Our target is a (2Fe-2S)-binding protein from Bacteroidota, with this sequence: MDRKQFMSMVGTGIGAIILQQCLSGCKNEKDDPVDPGSGNGGTGGVNLSLDLTNATYSKLATNGGYVYTNGIIVARTNAGTYIAVSQACTHQGVSVEYRTGTNDLYCPAHGSRFSTTGSVVQGPANAALKQYKTELTGTTLRVFE

We start from this 89-residue minibinder: SQSFYQLSRYNQRRYRREMRRFRRIARIYARKKRRLLRLLMRYLRRGRRATPRDEEELLNAFDEYQLAQQEYLEAQNKMYRLYRRLFFP

Here is the predicted structure of the unmutated complex.
Amino acid sequence: MDRKQFMSMVGTGIGAIILQQCLSGCKNEKDDPVDPGSGNGGTGGVNLSLDLTNATYSKLATNGGYVYTNGIIVARTNAGTYIAVSQACTHQGVSVEYRTGTNDLYCPAHGSRFSTTGSVVQGPANAALKQYKTELTGTTLRVFE
Amino acid sequence: SQSFYQLSRYNQRRYRREMRRFRRIARIYARKKRRLLRLLMRYLRRGRRATPRDEEELLNAFDEYQLAQQEYLEAQNKMYRLYRRLFFP
């Protein structure tokens, strides 16, 4: 989510409530490292605009770089193309990472692998990641359904 | 699988070191999240009285929160990789 999208949510009553709930997250003393940000809300209409000049997205300027945003992993491949799939591994919800050497999505918890389109390549995960479309225009990367 | 005490001394030290690093990154992320929430609540309470400076401060906190979140998720994955390598060789 970029600054414009953030301020748009802040400016609406429902959006502000959603932001407060997301940021109020559990303050448990036993935060579980296997609990990456919950994928919630707005998945049925994803249309993100990522400003690649923003420091948050600077890793997308390099082949093999990736970032997490809105429950999505966005990666730049060695071919210089952009891919986007669901962040949470379908086995136990651990965030997947992009590996340049094998050009795949890898879950470090139990070794599940997914293709760049989200298809399962290796278990224990047995369901695909959702794939999103990407479109680069200037320095703005759109990630959408 | 192995228990922690069955690991070599080198790997016990490595695991402890990486866990300390992860905990440090997690604390930074939690701190940035709390600051962003505080500034958001303050901005909303000010309503029409919010200044351009208030907005800039909120947006800077948002940027810091997002960077800390990326670092936290990467550190979490590093701990998963280390755990898997050490306890399930």

Let's walk across the site. The binder's first helix lies against a largely hydrophobic patch that includes target Met7, Val10, Leu19 and Leu23. Its second helix runs from target Arg3 and Phe6, past Thr56 and Tyr68, to Glu97 and Pro108.

Every structure and binding effect here is computed, and none is measured. We compare each step with the best design so far, which I'll call the baseline. All substitutions are in the binder.

## Step 1: Position 60

Provided p.Asn60Asp is present, the binder's hold on the target is predicted to tighten. On the second helix, Asn60 hydrogen-bonds to target Arg3. Aspartate has nearly the same shape but adds a negative charge, making a salt bridge that probably explains the gain. Although binder Arg84 loses contact with target His110, this becomes our baseline.

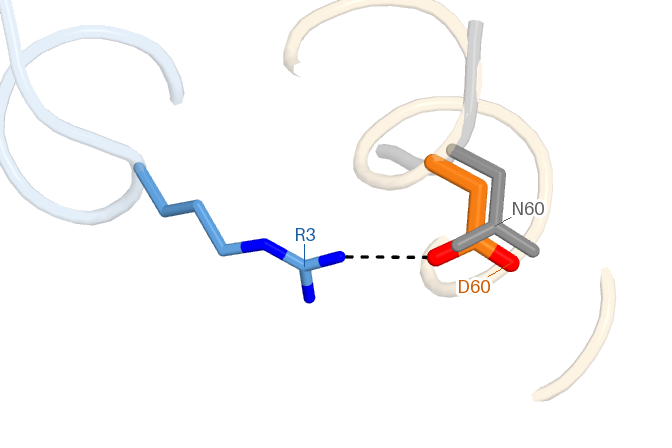
Here is p.Asn60Asp, with the old side chain in gray, the new one in orange and target Arg3 in blue. The close-ups each come from a single predicted structure, whose polar contacts are dashed; the text counts only contacts that most of the models share.

## Step 2: Position 67

Predicted engagement of the target by the p.Leu67His variant wanes sharply. Leu67, midway along the second helix, rests against target Thr56. With histidine, the binder cannot be placed reliably, perhaps because a rigid, polar ring fits poorly here. We keep leucine.

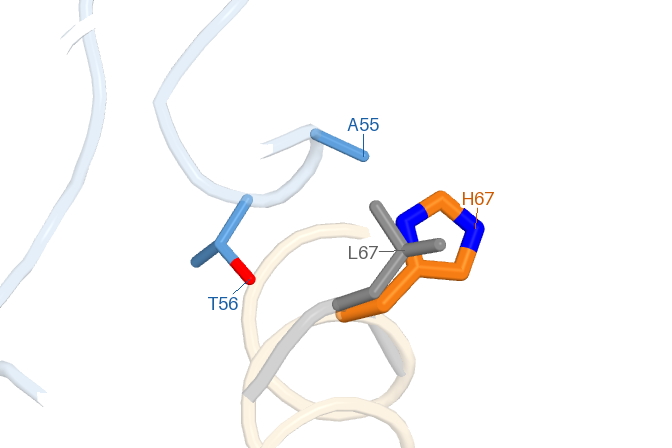
This is p.Leu67His beside target Ala55 and Thr56.

## Step 3: Position 81

With p.Arg81Gln, the binder is expected to bind far less tightly. Arg81, late in the second helix, forms a salt bridge with target Glu97. Glutamine is shorter and neutral, and no dependable binding arrangement emerges. That suggests the charge pair matters, and arginine stays.

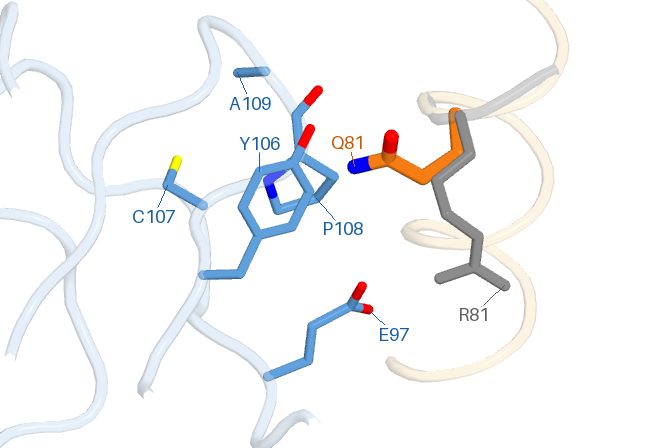
We see p.Arg81Gln laid onto the baseline's pose, near target Glu97, Tyr106 and Pro108.

## Step 4: Position 62

Once p.Phe62Ile is present, the binder's modelled hold loosens greatly. From the second helix, Phe62 reaches target Met1, Arg3 and Phe6, whereas isoleucine keeps only Phe6. A smaller, branched side chain apparently cannot cover the same surface as the flat ring. The baseline stands.

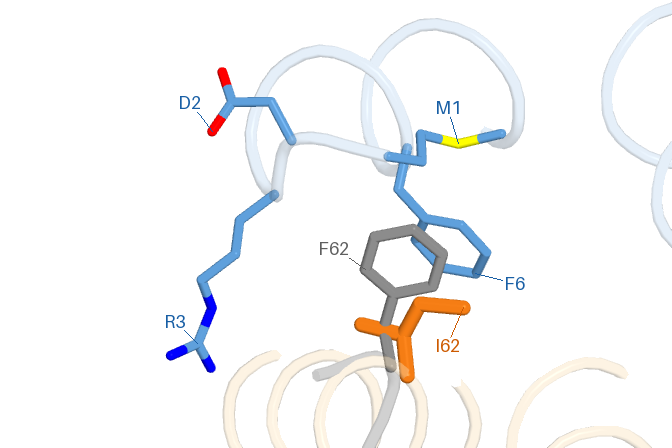
Around p.Phe62Ile are target Met1, Asp2, Arg3 and Phe6.

## Step 5: Position 40

Computed engagement by the p.Leu40Asp variant falls steeply. Leu40, on the first helix, nestles among target Val10, Leu19 and Gln20. The variant finds no convincing placement, plausibly because burying a charge against this greasy patch means stripping away its water. We retain leucine.

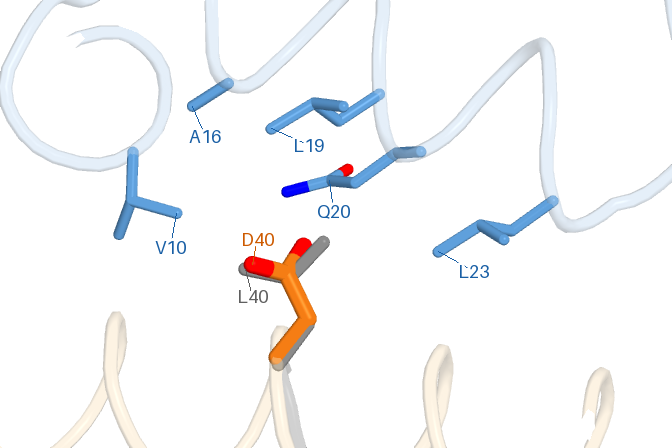
Here p.Leu40Asp is overlaid on the baseline's pose, among target Val10, Leu19, Gln20 and Leu23.

## Step 6: Position 77

With p.Asn77Tyr, we expect much weaker binding. Asn77, on the second helix, hydrogen-bonds to target Tyr68, Glu97 and the Ser95 backbone, while leaning on Pro108. With tyrosine, the binder's position becomes uncertain. I suspect the ring is too big for this polar niche. Asparagine stays.

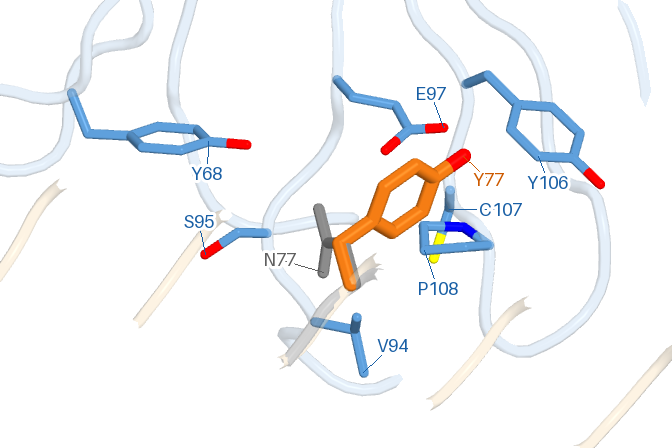
This overlay puts p.Asn77Tyr on the baseline's pose, near target Tyr68, Ser95, Glu97 and Pro108.

## Step 7: Position 85

Provided p.Arg85Pro is present, the predicted hold tightens. Neither residue, in the loop after the second helix, makes lasting contact with the target. Elsewhere, binder Arg84 regains target His110, and binder Phe62 loses target Arg3. Proline may stiffen the loop, but the contacts don't clearly explain the gain. We carry it forward alongside Asp60.

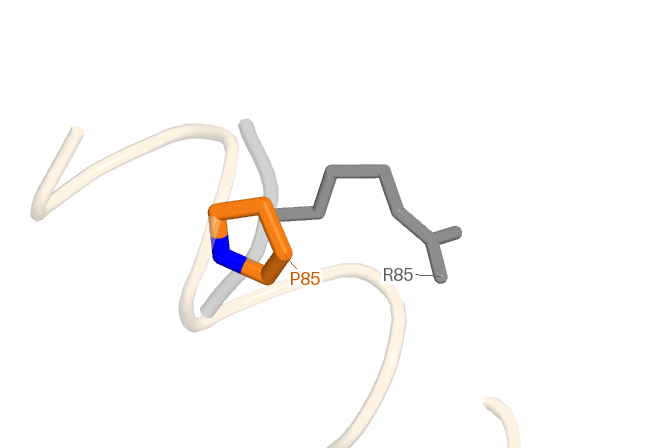
This is p.Arg85Pro, with no target residue near enough to draw.

## Step 8: Position 77 again

Modelled engagement by the p.Asn77Arg variant drops sharply. In the baseline, Asn77 hydrogen-bonds to target Tyr68 and the Ser95 backbone; with arginine, we get no trustworthy complex. You might expect nearby target Glu97 to welcome a positive charge, but arginine and tyrosine together suggest there is little room. We keep asparagine.

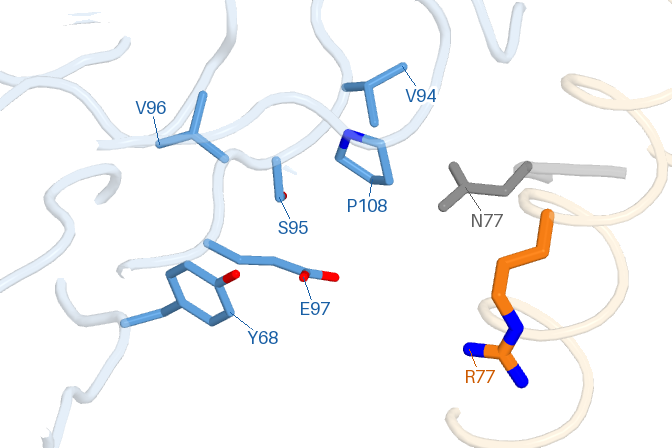
We see p.Asn77Arg with target Tyr68, Ser95, Glu97 and Pro108.

## Step 9: Position 73

With p.Leu73Tyr, the binder is expected to bind about as tightly. Either side chain lies against target Tyr68 from the second helix. Binder Phe88 picks up target Ala109 and His110 as binder Tyr80 and Arg84, respectively, lose them, and binder Asn77 loses its hydrogen bond to target Tyr68. These shifts may cancel, and the baseline stays.

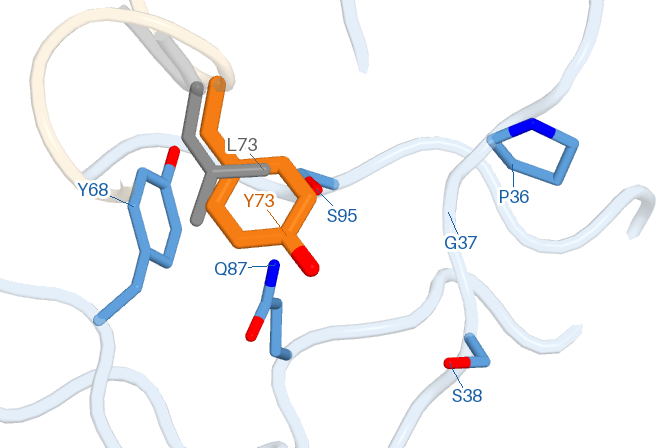
Here is p.Leu73Tyr near target Tyr68, Gln87 and Ser95.

## Step 10: Position 70

When p.Gln70Asn is present, the computed hold stays about level. Shortening this second-helix residue preserves its contact and backbone hydrogen bond with target Tyr68 but gives up Val67. Binder Glu71 gains a salt bridge to target Lys59, binder Phe62 adds target Asp2 and Arg3, and binder Gln66 loses a hydrogen bond to target Tyr57. It looks like an even trade, and we keep glutamine.

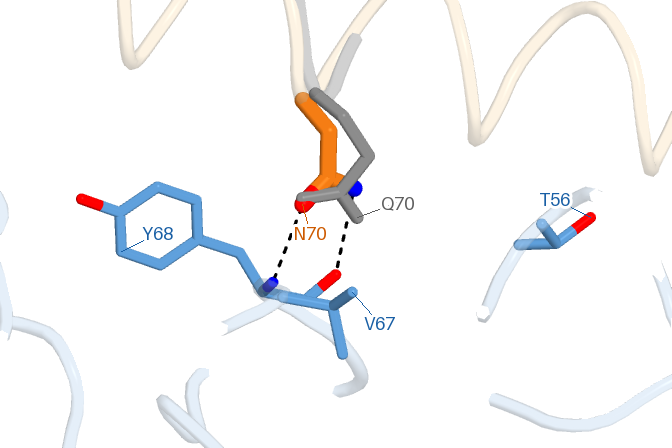
This is p.Gln70Asn beside target Thr56, Val67 and Tyr68.

## Step 11: Position 80

Predicted engagement by the p.Tyr80Gln variant weakens greatly. Tyr80, late in the second helix, covers target Val94, Pro108 and Ala109. Glutamine keeps Val94 and Pro108, while binder Arg84 takes over Ala109 and hydrogen-bonds to its backbone. That apparently cannot replace a broad aromatic face, and tyrosine stays.

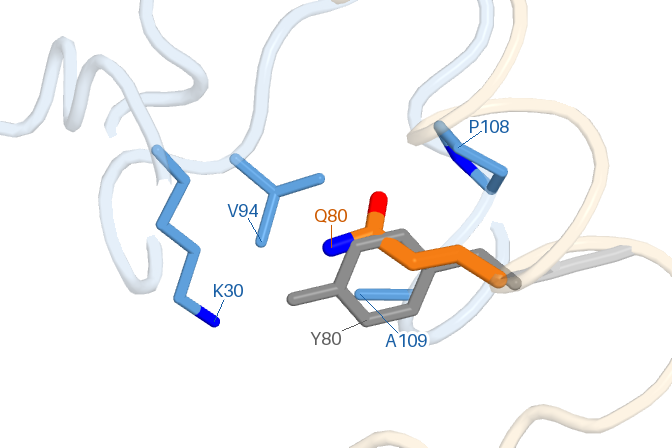
Around p.Tyr80Gln are target Val94, Pro108 and Ala109.

## Step 12: Position 84

With p.Arg84His, we expect much the same binding. In the binder's loop, Arg84 leans on target His110, whereas histidine only grazes Ala109. The arginine's contact therefore seems to contribute little. Our baseline is unchanged.

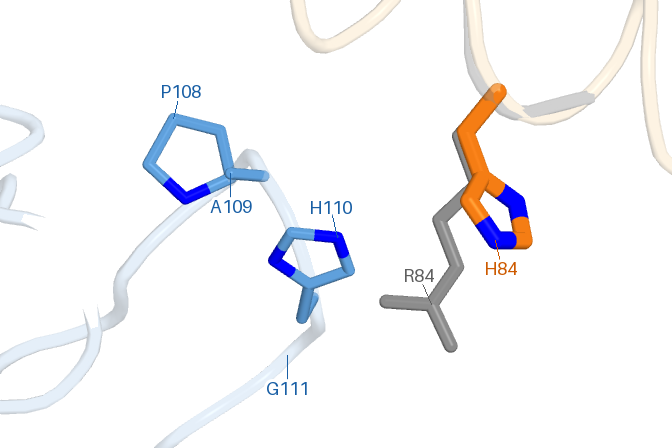
We see p.Arg84His beside target Ala109 and His110.

## Step 13: Position 84 again

Provided p.Arg84Trp is present, the predicted hold remains roughly steady. Tryptophan, like arginine, rests on target His110. Binder Met19 and Met79 now touch target Pro33, and binder Tyr80 hydrogen-bonds to its backbone, so extra contacts need not improve a design. This position appears tolerant, and we keep arginine.

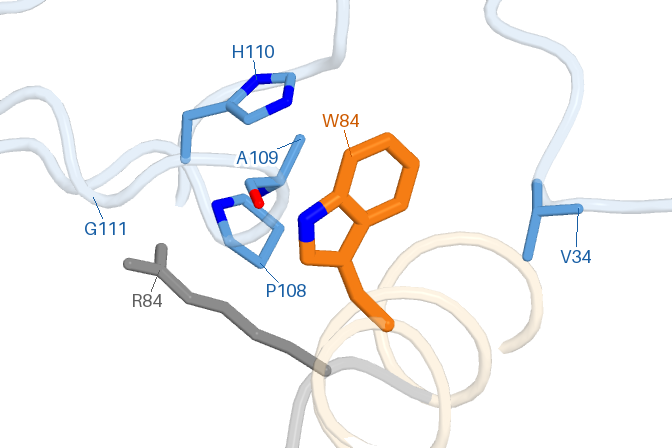
Here is p.Arg84Trp near target Pro108, Ala109 and His110.

## Step 14: Position 67 again

Computed engagement by the p.Leu67Thr variant persists essentially unchanged. In this baseline, Leu67 only brushes target Ala55 and Thr56. Threonine hydrogen-bonds to Thr56, while binder Gln66 loses its contact there. Since a small polar residue is tolerated, histidine's problem was more likely shape than polarity. Leucine stays.

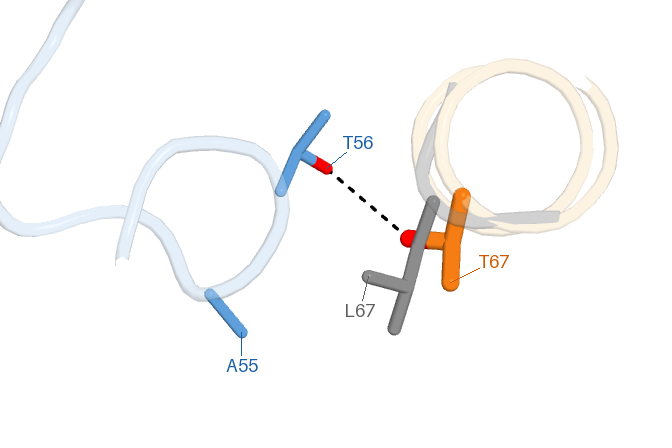
This is p.Leu67Thr with target Ala55 and Thr56.

## Step 15: Position 43

With p.Tyr43Phe, the binder is expected to bind about as tightly as before. Either ring sits against target Met7 and Val10 from the first helix, which suggests the hydroxyl is dispensable. We leave the baseline alone.

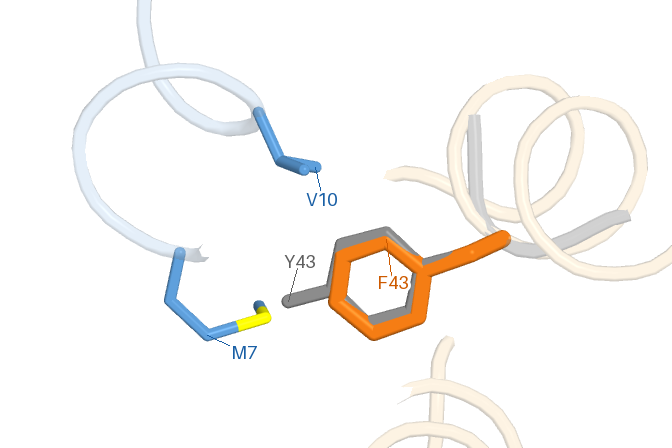
We see p.Tyr43Phe beside target Met7 and Val10.

## Step 16: Position 69

Provided p.Gln69Arg is present, the modelled hold tightens. Gln69, on the second helix, scarcely reaches target Asp35. The longer, positive arginine forms salt bridges with target Asp32 and Asp35, the likely source of the gain.

The neighbours adjust too. Binder Leu67 settles against target Thr56, and binder Gln70 trades packing against target Tyr68 for a hydrogen bond to the Tyr66 backbone. Binder Gln66 and Asn77 lose hydrogen bonds to target Met1 and Tyr68, respectively. We keep this substitution.

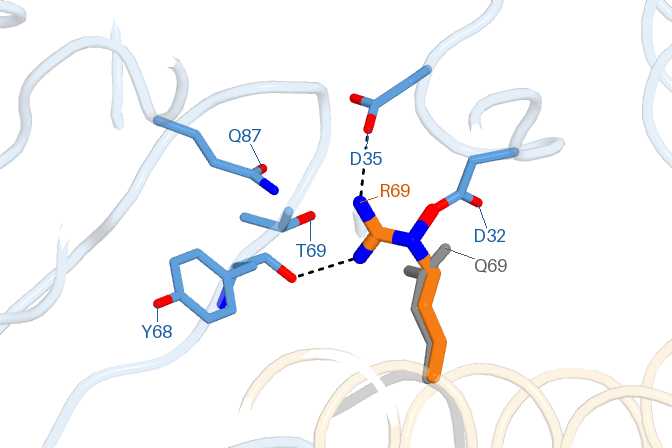
Here is p.Gln69Arg with target Asp32, Asp35 and Tyr68.

## What the predictions favor

Our best design is p.Asn60Asp + p.Gln69Arg + p.Arg85Pro. It is predicted to bind far better than the starting design, with a confidently modelled interface.

Its sequence is: SQSFYQLSRYNQRRYRREMRRFRRIARIYARKKRRLLRLLMRYLRRGRRATPRDEEELLDAFDEYQLARQEYLEAQNKMYRLYRPLFFP

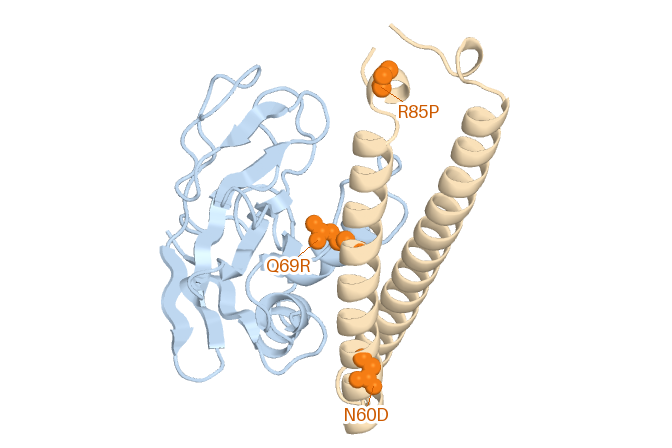
The whole complex shows the target in pale blue, the binder in pale orange and the side chains of p.Asn60Asp + p.Gln69Arg + p.Arg85Pro as orange spheres.

So what does this target want? The predictions favor complementary charges along the second helix: binder Asp60 and Asp63 facing target Arg3, binder Arg69 facing target Asp32 and Asp35, and binder Arg81 facing target Glu97. Binder Glu71 and Glu74 also pair with target Lys59, though, like Asp63, they go untested.

They also favor well-fitted packing. That means a hydrophobic leucine at binder position 40 against target Val10 and Leu19, an aromatic ring at 62 against target Met1 and Phe6, and another at 80 over target Val94 and Pro108. At binder position 77, they prefer a compact asparagine that hydrogen-bonds to the target backbone, and at 85, proline over arginine.

Binder positions 43, 70, 73 and 84 tolerate the alternatives we have seen, and 67 accepts leucine or threonine. What the predictions tell us to avoid is burying a charge at 40, shrinking the rings at 62 or 80, placing histidine at 67, enlarging 77 or neutralizing 81.